# Designing a minibinder against a bacterial PPC domain-containing protein

Target, a bacterial PPC domain-containing protein: MIRSIETFCREASVQMATFSLIGSVRSFTIGGYDQKQQVYVTFTEQEPREIIACTGNVSLKDGNPVVHAHIALSDDQGNTLGGHLFSDTIIFAGEIDLQELEGSPLGRAYDTKTGLMLWKQATNEGEKNGDKHHKSNRTETQTR

Starting minibinder: MTIDEALQIVADSPGEEYHLIIEGRAPGGPPEPEHSVPAQDPVPEQAANIARYLRERMAELRAEGYEVTLKARPVN

Predicted starting complex, target first:
């Protein structure tokens, strides 16, 4: 479940991560982005499905970890559907592989061209507000 | 409810995610949900896009003969 991953990341101070997940859901809400109308359109089904693939990332929105994930679900007849994963999807059982990333934080902000909340390079406010650039370990290494 | 009423509920509920659900009813039948549009703290441009989509989709369904209603439901 998306909220469980976000809660884990907040409690563990994880600001950036990638993850993959397999398992099953009790019910799901998935959708697609209507690029012309610039809205997500979703549907919910109270049907169990197998999670054959779920990939996502964790980044910041207004300083809080948020999950962005896409999922592929199958029924017991081999039919598959998928899309953008929404937070009211209820997991039955799952196995997650989550890898925390280091470096400059990525945040989500509104992008007027696409209408989506996309990654934007976070401004390093401490460095921009002072002379931390002269005192930072940037003089020791150039990698983050 | 109207589109403006649904978006006002969303605006009055910071941090809450809503499903804005269009339900169509064929004459003599039960209401059936079509699709929904998620909304959580939309910026003004997102709210405008949502309003336009809801207006156009509801008009399409009415033109097909459905009785159309809109509701706002928080995410469980």

All structures here were computed, and every binding outcome was judged from those models rather than measured.

## The binder's first strand and second helix

The first variant was E17V+N49R. In the starting design, which served as the parent for comparison, strand residue E17 hydrogen-bonded to target S87, and helix residue N49 lay against target Q38 and hydrogen-bonded to it. With these edits in place, the binder was predicted to underperform the parent. R49 kept both contacts, but V17 only grazed S87, plausibly because valine has no polar group to offer a serine.

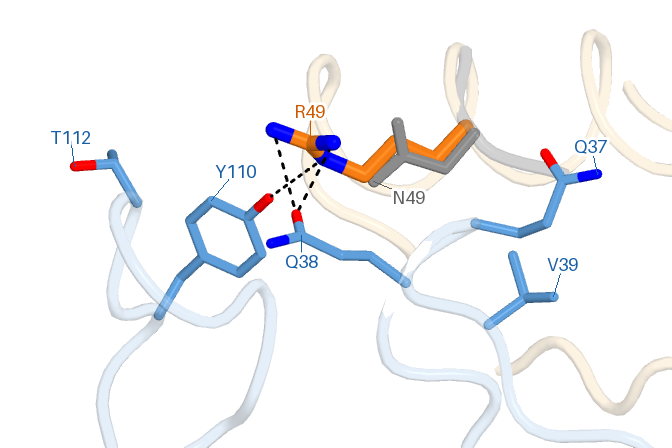
N49R near target Q37, Q38 and Y110, with the old side chain gray, the new one orange and target residues blue. These views use one predicted model apiece and draw its polar contacts as dashes; a bond that most other predictions lack is treated as absent in the text.

E17K+N49D+N76K changed the same two positions along with terminal N76, which grazed target R3. The combination was a large predicted loss for binding. The variant could not be placed reliably on the target, so its contacts offered no explanation.

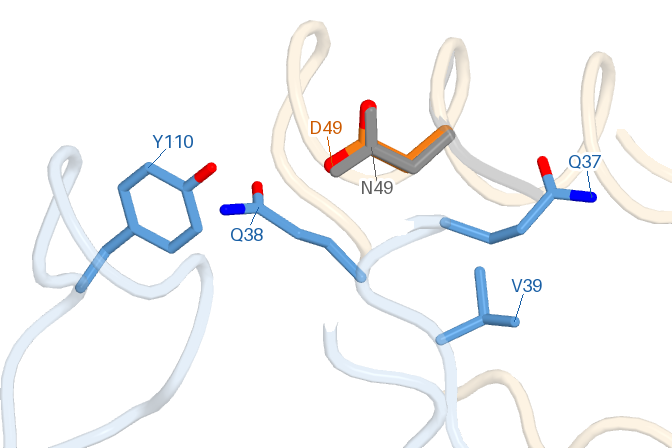
N49D laid onto the parent's pose, near target Q37, Q38 and V39.

E17R+H35N+Q46R replaced the partner of target S87, a histidine resting on target V41, and a glutamine resting on target Y110. Compared with the parent, it was predicted to reduce affinity. All three contacts survived, and R46 added a hydrogen bond to the backbone of target G115. Binder N49 no longer lay against target Q38, but the contacts did not clearly account for the decline.

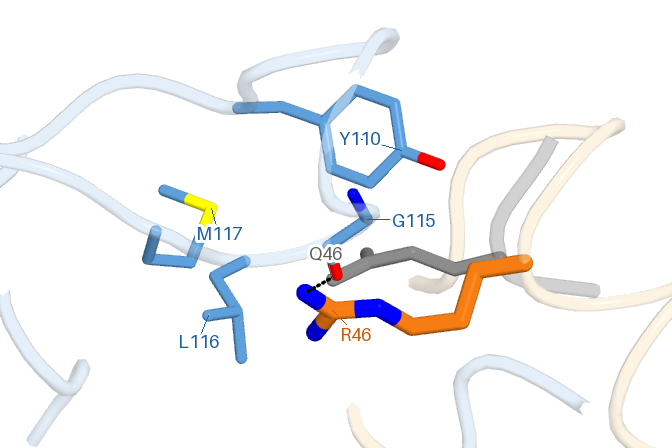
Q46R beside target Y110, G115 and M117.

Q46W+V75T+N76Y altered the residues meeting target Y110, D88 and, faintly, R3. The modelled verdict was affinity-reducing. W46 and T75 kept their predecessors' partners, while Y76 found no lasting one. The larger aromatic side chains apparently brought no new contacts.

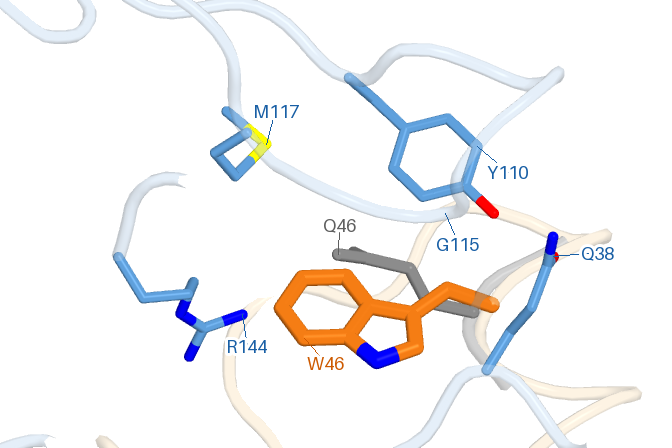
Q46W near target Y110, G115 and M117.

## The paired strand and the binder's tail

S36F+P38E+N49A reached into the binder's second strand. S36 hydrogen-bonded to target T42 through both backbone and side chain, P38 nestled against target Y40, T42 and F86, and N49 bonded to target Q38. In the model, these edits lowered affinity. E38 gained a backbone hydrogen bond with Y40, but F36 kept only the backbone pairing, A49 hardly reached the target, and binder H35 left target V41. Those losses probably outweighed the gain.

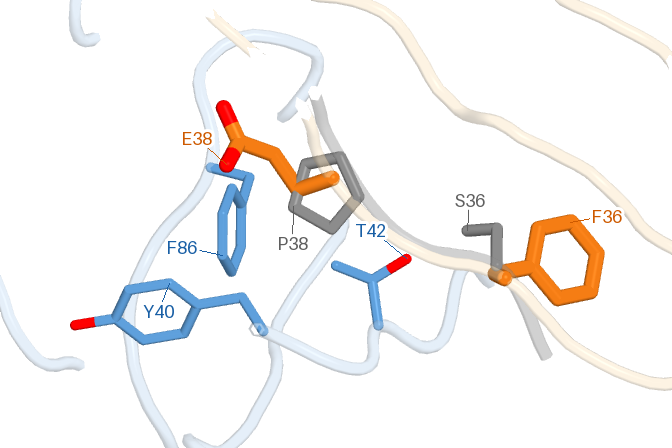
P38E and S36F opposite target Y40, T42 and F86.

R52E+V75I changed an arginine that skimmed target Q37 and the valine against target D88. For predicted binding, the pair was inconsequential, and the parent was retained. E52 remained peripheral, which may explain why reversing its charge was tolerated. I75 touched both S87 and D88 of the target. Elsewhere, binder E45 gained a hydrogen bond to target Y110, while N49 lost its packing with target Q38.

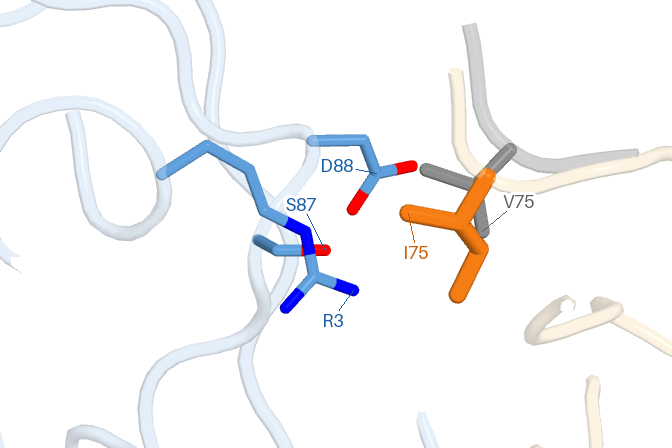
V75I beside target S87, D88 and R3.

N49S+V75R again replaced the partners of target Q38 and D88. With both edits in place, the binder appeared in the model to fall short of the parent. The shorter S49 touched Q38 without a hydrogen bond. R75 bonded to target S87 but brought its positive charge close to target R3. Either the missing bond or the repulsion could have been responsible, despite a new backbone bond from binder N76 to R3.

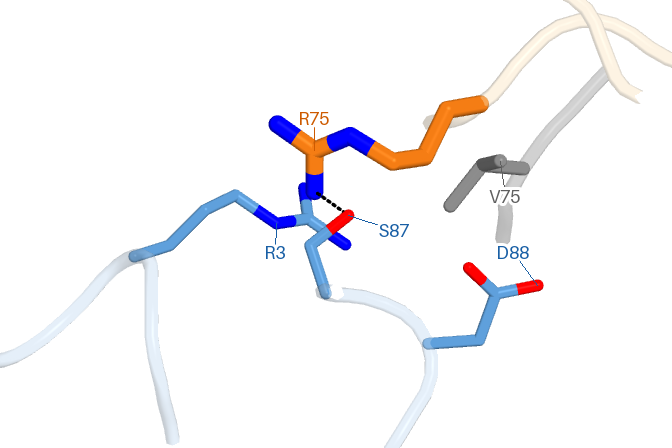
V75R near target R3, S87 and D88.

S36H+Q46L exchanged the serine bonded to target T42 and the glutamine against target Y110. This was a predicted loss for binding. L46 still met Y110 and H36 still paired with T42, but the serine's additional hydrogen bonds were gone. Binder H19, H35 and N49 also lost contacts, suggesting that a bulky residue at 36 may have disturbed the wider fit.

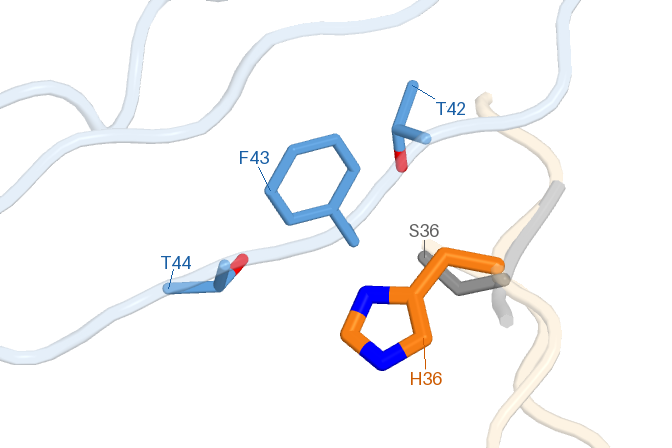
S36H near target T42, F43 and T44.

G29E+P38A changed a loop glycine with no lasting target contact and the proline against target Y40, T42 and F86. Compared with the parent, it was predicted to enhance affinity, and it became the new parent. E29 stayed off the interface, while A38 touched F86 and formed a backbone hydrogen bond with Y40. Proline lacks a backbone NH, so replacing it probably extended the strand pairing, although the two edits were not tested separately.

The neighboring contacts also shifted. Binder E17 and H19 gave up their hydrogen bonds to target S87 and D88, with E17 settling against target F86 and H19 against target T29 and T42. Binder H35 left target V41.

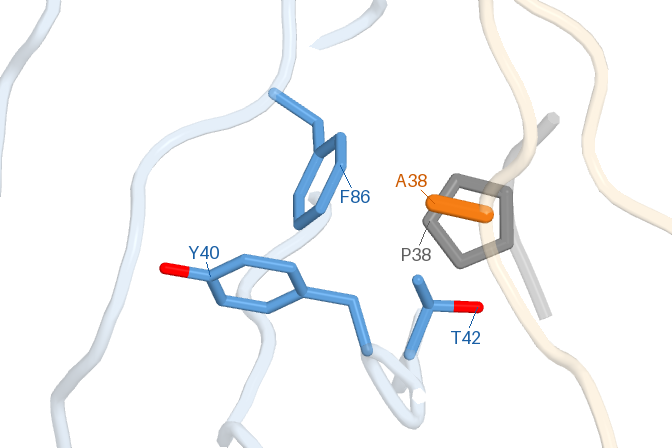
P38A opposite target Y40, T42 and F86.

## Contacts around target R3, Q38 and F86

N49H+N76Q replaced two asparagines, hydrogen-bonded in this parent to target Q38 and R3 respectively. The computed result was affinity-reducing. H49 reproduced the contacts with Q38, whereas Q76 touched R3 without bonding to it. That lost bond was the visible difference, but a poorer fit of the histidine ring could not be excluded.

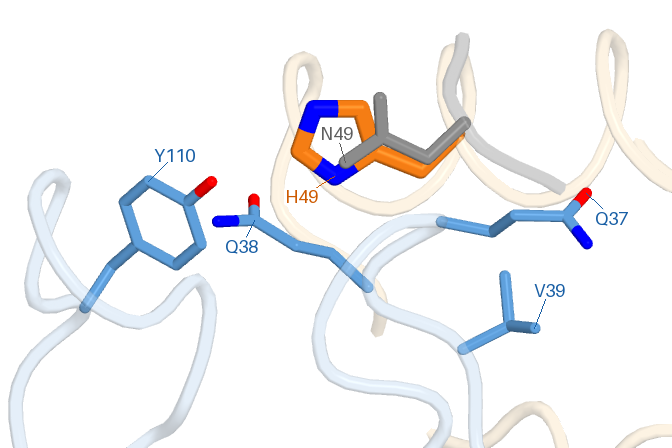
N49H beside target Q37, Q38 and V39.

E17R+Q40A+N76L changed the glutamate against target F86, a glutamine skimming target K61, and the asparagine bonded to target R3. These edits sharply lowered predicted affinity. A40 reached F86, L76 only brushed R3, and R17 formed a salt bridge with target E6 while approaching the like charge of R3. Binder V37, Q46 and R57 lost contacts with target Y40, G115 and Q37 respectively. The new salt bridge seemed a poor trade for repulsion and disruption across the interface.

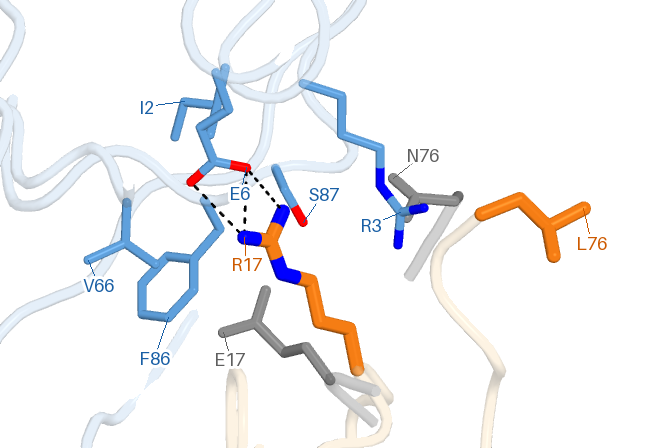
E17R and N76L near target R3, E6, F86 and S87.

S36N+N49S edited the residues hydrogen-bonded to target T42 and Q38. For binding, the pair was predicted to be harmful. Both new residues still touched their partners, and the backbone pairing held, but both side-chain hydrogen bonds vanished. Binder V37 also left target Y40, and new bonds from E17 to target S87 did not compensate. Being polar was apparently not enough, since a hydrogen bond also needs the proper reach and direction.

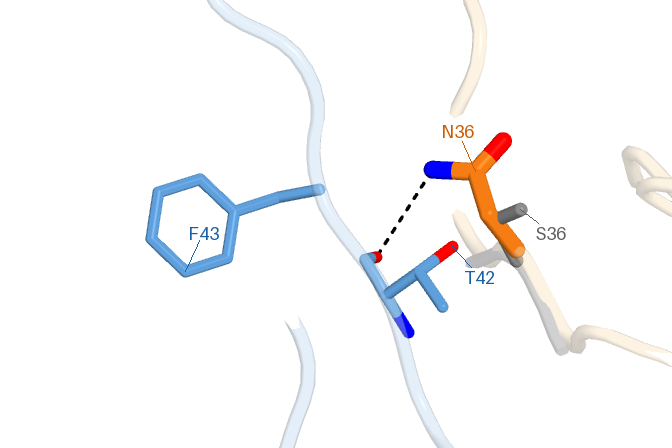
S36N beside target T42 and F43.

## The center of the strand and its flanking contacts

V37Q+A38E replaced the valine against target V39 and Y40 and the alanine paired with Y40 and touching target F86. With these edits in place, the binder was predicted to underperform the parent by a wide margin. E38 kept the alanine's contacts, but Q37 only skimmed the target strand. Binder E17 and H19 traded their packing for polar contacts. Two long polar side chains probably suited this largely hydrophobic patch poorly.

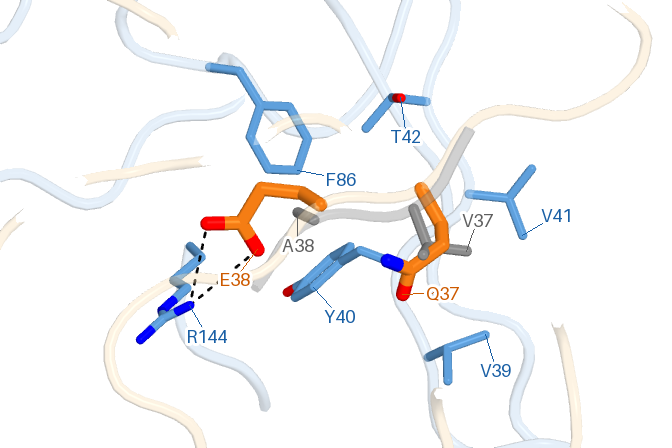
A38E and V37Q opposite target V39, Y40, V41 and F86.

V43I+R57N+N76L changed a valine against target Y110 and two residues hydrogen-bonded to target Q37 and R3. The combination was computed to be binding-neutral and was not carried forward. I43 stayed against Y110, N57 and L76 lost touch with the target, and binder E17 gained bonds to target S87. The bonds to Q37 and R3 thus seemed dispensable or replaceable, making N76 a doubtful sole cause of the earlier declines.

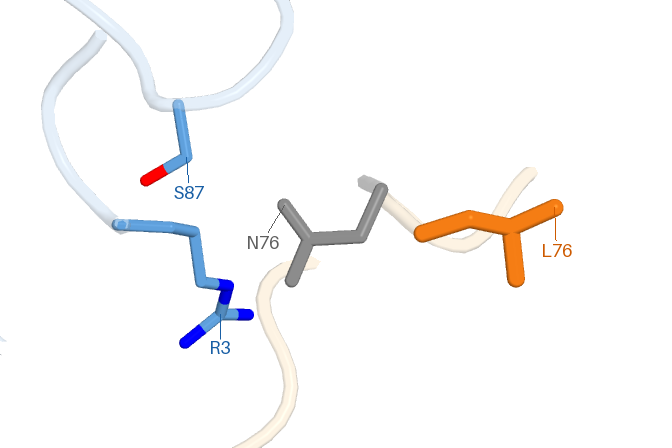
N76L near target R3 and S87.

E17N+D41E+R73L altered the contact with target F86 and two salt bridges, from D41 to target K61 and from R73 to target D88. Compared with the parent, it was predicted to weaken affinity. E41 preserved its bridge, but N17 scarcely reached F86 and L73 made no lasting contact. Losing the charge pair with D88 and the packing against F86 offered a plausible explanation.

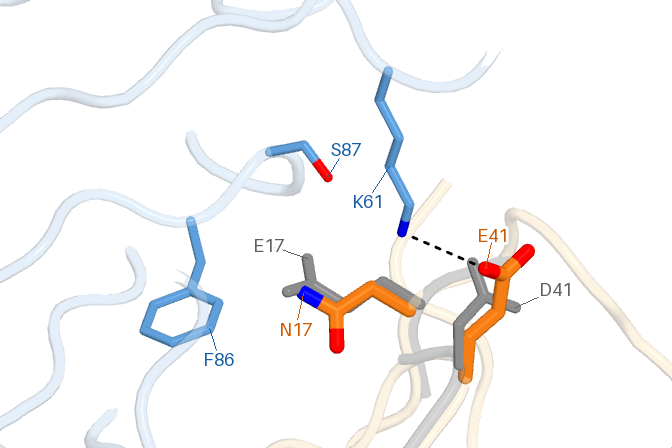
E17N and D41E with target K61, F86 and S87.

S36T+V37I added one carbon each to the residue bonded to target T42 and the residue against target V39 and Y40. The modelled verdict was affinity-reducing. T36 retained only the backbone pairing despite its hydroxyl, and I37 shifted to target Y40 and V41. Binder H19 left target T29 and F86, and the bridge from R73 to target D88 broke. This stretch appeared to have little room even for conservative changes.

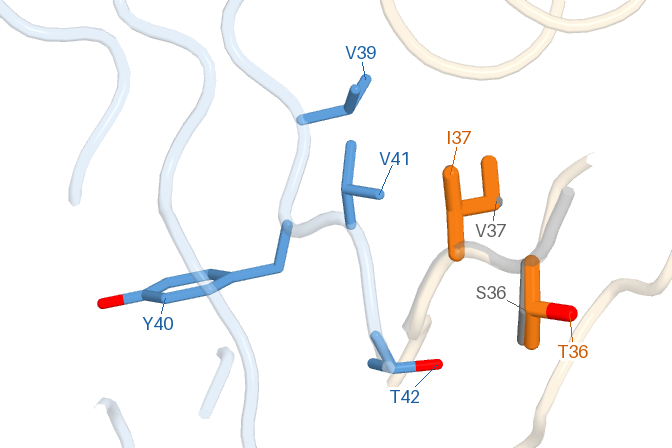
V37I and S36T along target V39, Y40, V41 and T42.

## The edges of the interface

E16R+P33V+P74R changed a loop glutamate and two strand prolines, none in lasting contact with the target. The edits raised predicted affinity, and this variant became the parent. The new residues also stayed off the interface. Binder V37 gained contact with target V41, while H19 left target T29 and N76 lost a hydrogen bond to target R3. These small shifts did not explain the gain. Removing prolines may have regularized the binder's strands, or the added positive charge may have helped, but no edit was isolated.

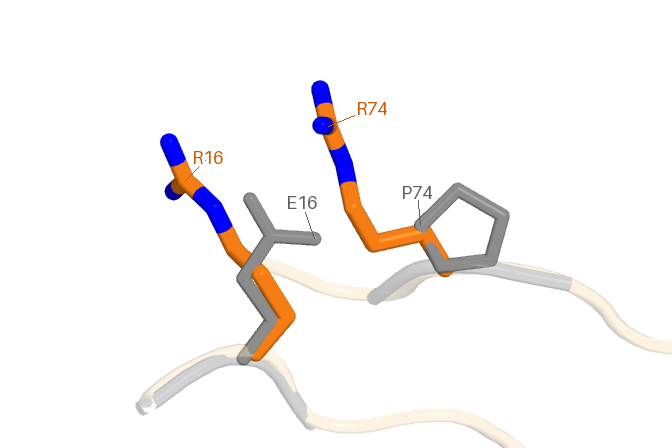
E16R and P74R, with no target residue close enough to be drawn.

A39R+D41N replaced an alanine with no lasting target contact and the aspartate bridged to target K61. For predicted binding, the pair was severely harmful. R39 only brushed target Y40, and uncharged N41 lost K61 altogether. Binder E17, H19 and V37 also lost their packing with target F86, T42 and Y40 respectively. The broken salt bridge probably mattered, though the bulky arginine may also have displaced the strand.

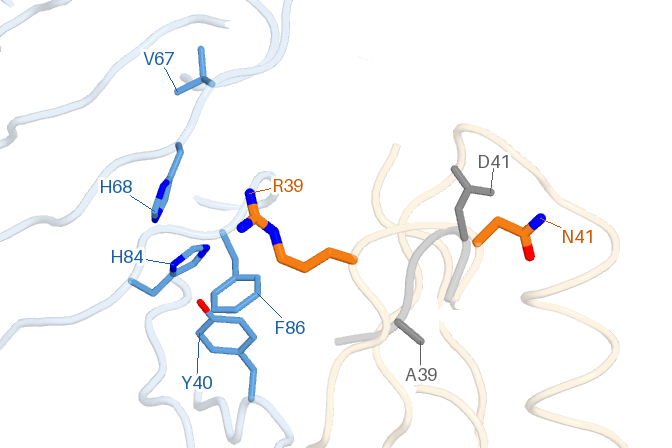
A39R and D41N near target Y40, H84 and F86, with the parent laid onto the variant's pose.

## What the target favors

The best design carried G29E+P38A and E16R+P33V+P74R. It was predicted to bind far better than the starting design, with a confidently modelled interface.

Final minibinder: MTIDEALQIVADSPGREYHLIIEGRAPGEPPEVEHSVAAQDPVPEQAANIARYLRERMAELRAEGYEVTLKARRVN

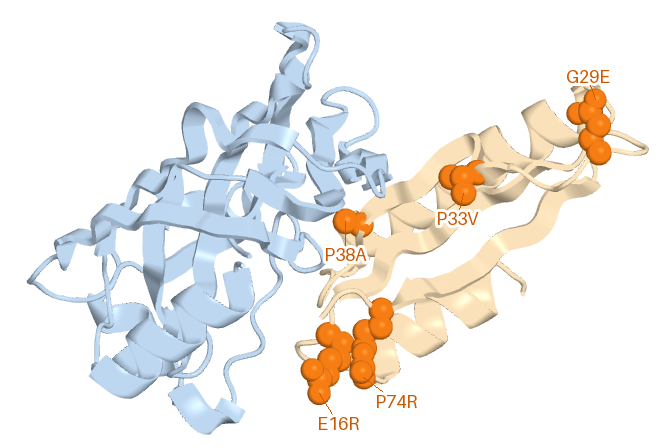
The final complex, with the target pale blue, the binder pale orange and side chains that differ from the start as orange spheres.

Because edits always came in groups, the preferences at single positions remain inferences. Above all, the predictions favored a binder strand paired with target Y40 to T42. That meant serine at binder position 36 to hydrogen-bond to T42, a compact hydrophobic valine at 37 against target V39, Y40 and V41, and alanine at 38, offering a backbone NH and a small side chain beside target F86.

Around that strand, the models favored keeping binder E17 and H19 against target F86, an acidic residue at 41 for target K61, and R73 for target D88. Binder V43, E45 and Q46 covered target Y110, N49 met target Q38, and Y53 lay across target Q37, V39 and V41. Isoleucine was tolerated at binder positions 43 and 75, whereas every variant that changed 17, 36, 46 or 49 fared worse.

The predictions argued against larger side chains at binder position 36, long polar ones at 37 and 38, added positive charge near target R3, and edits that broke either salt bridge. They favored replacing the binder's strand prolines, a feature shared by both improving variants.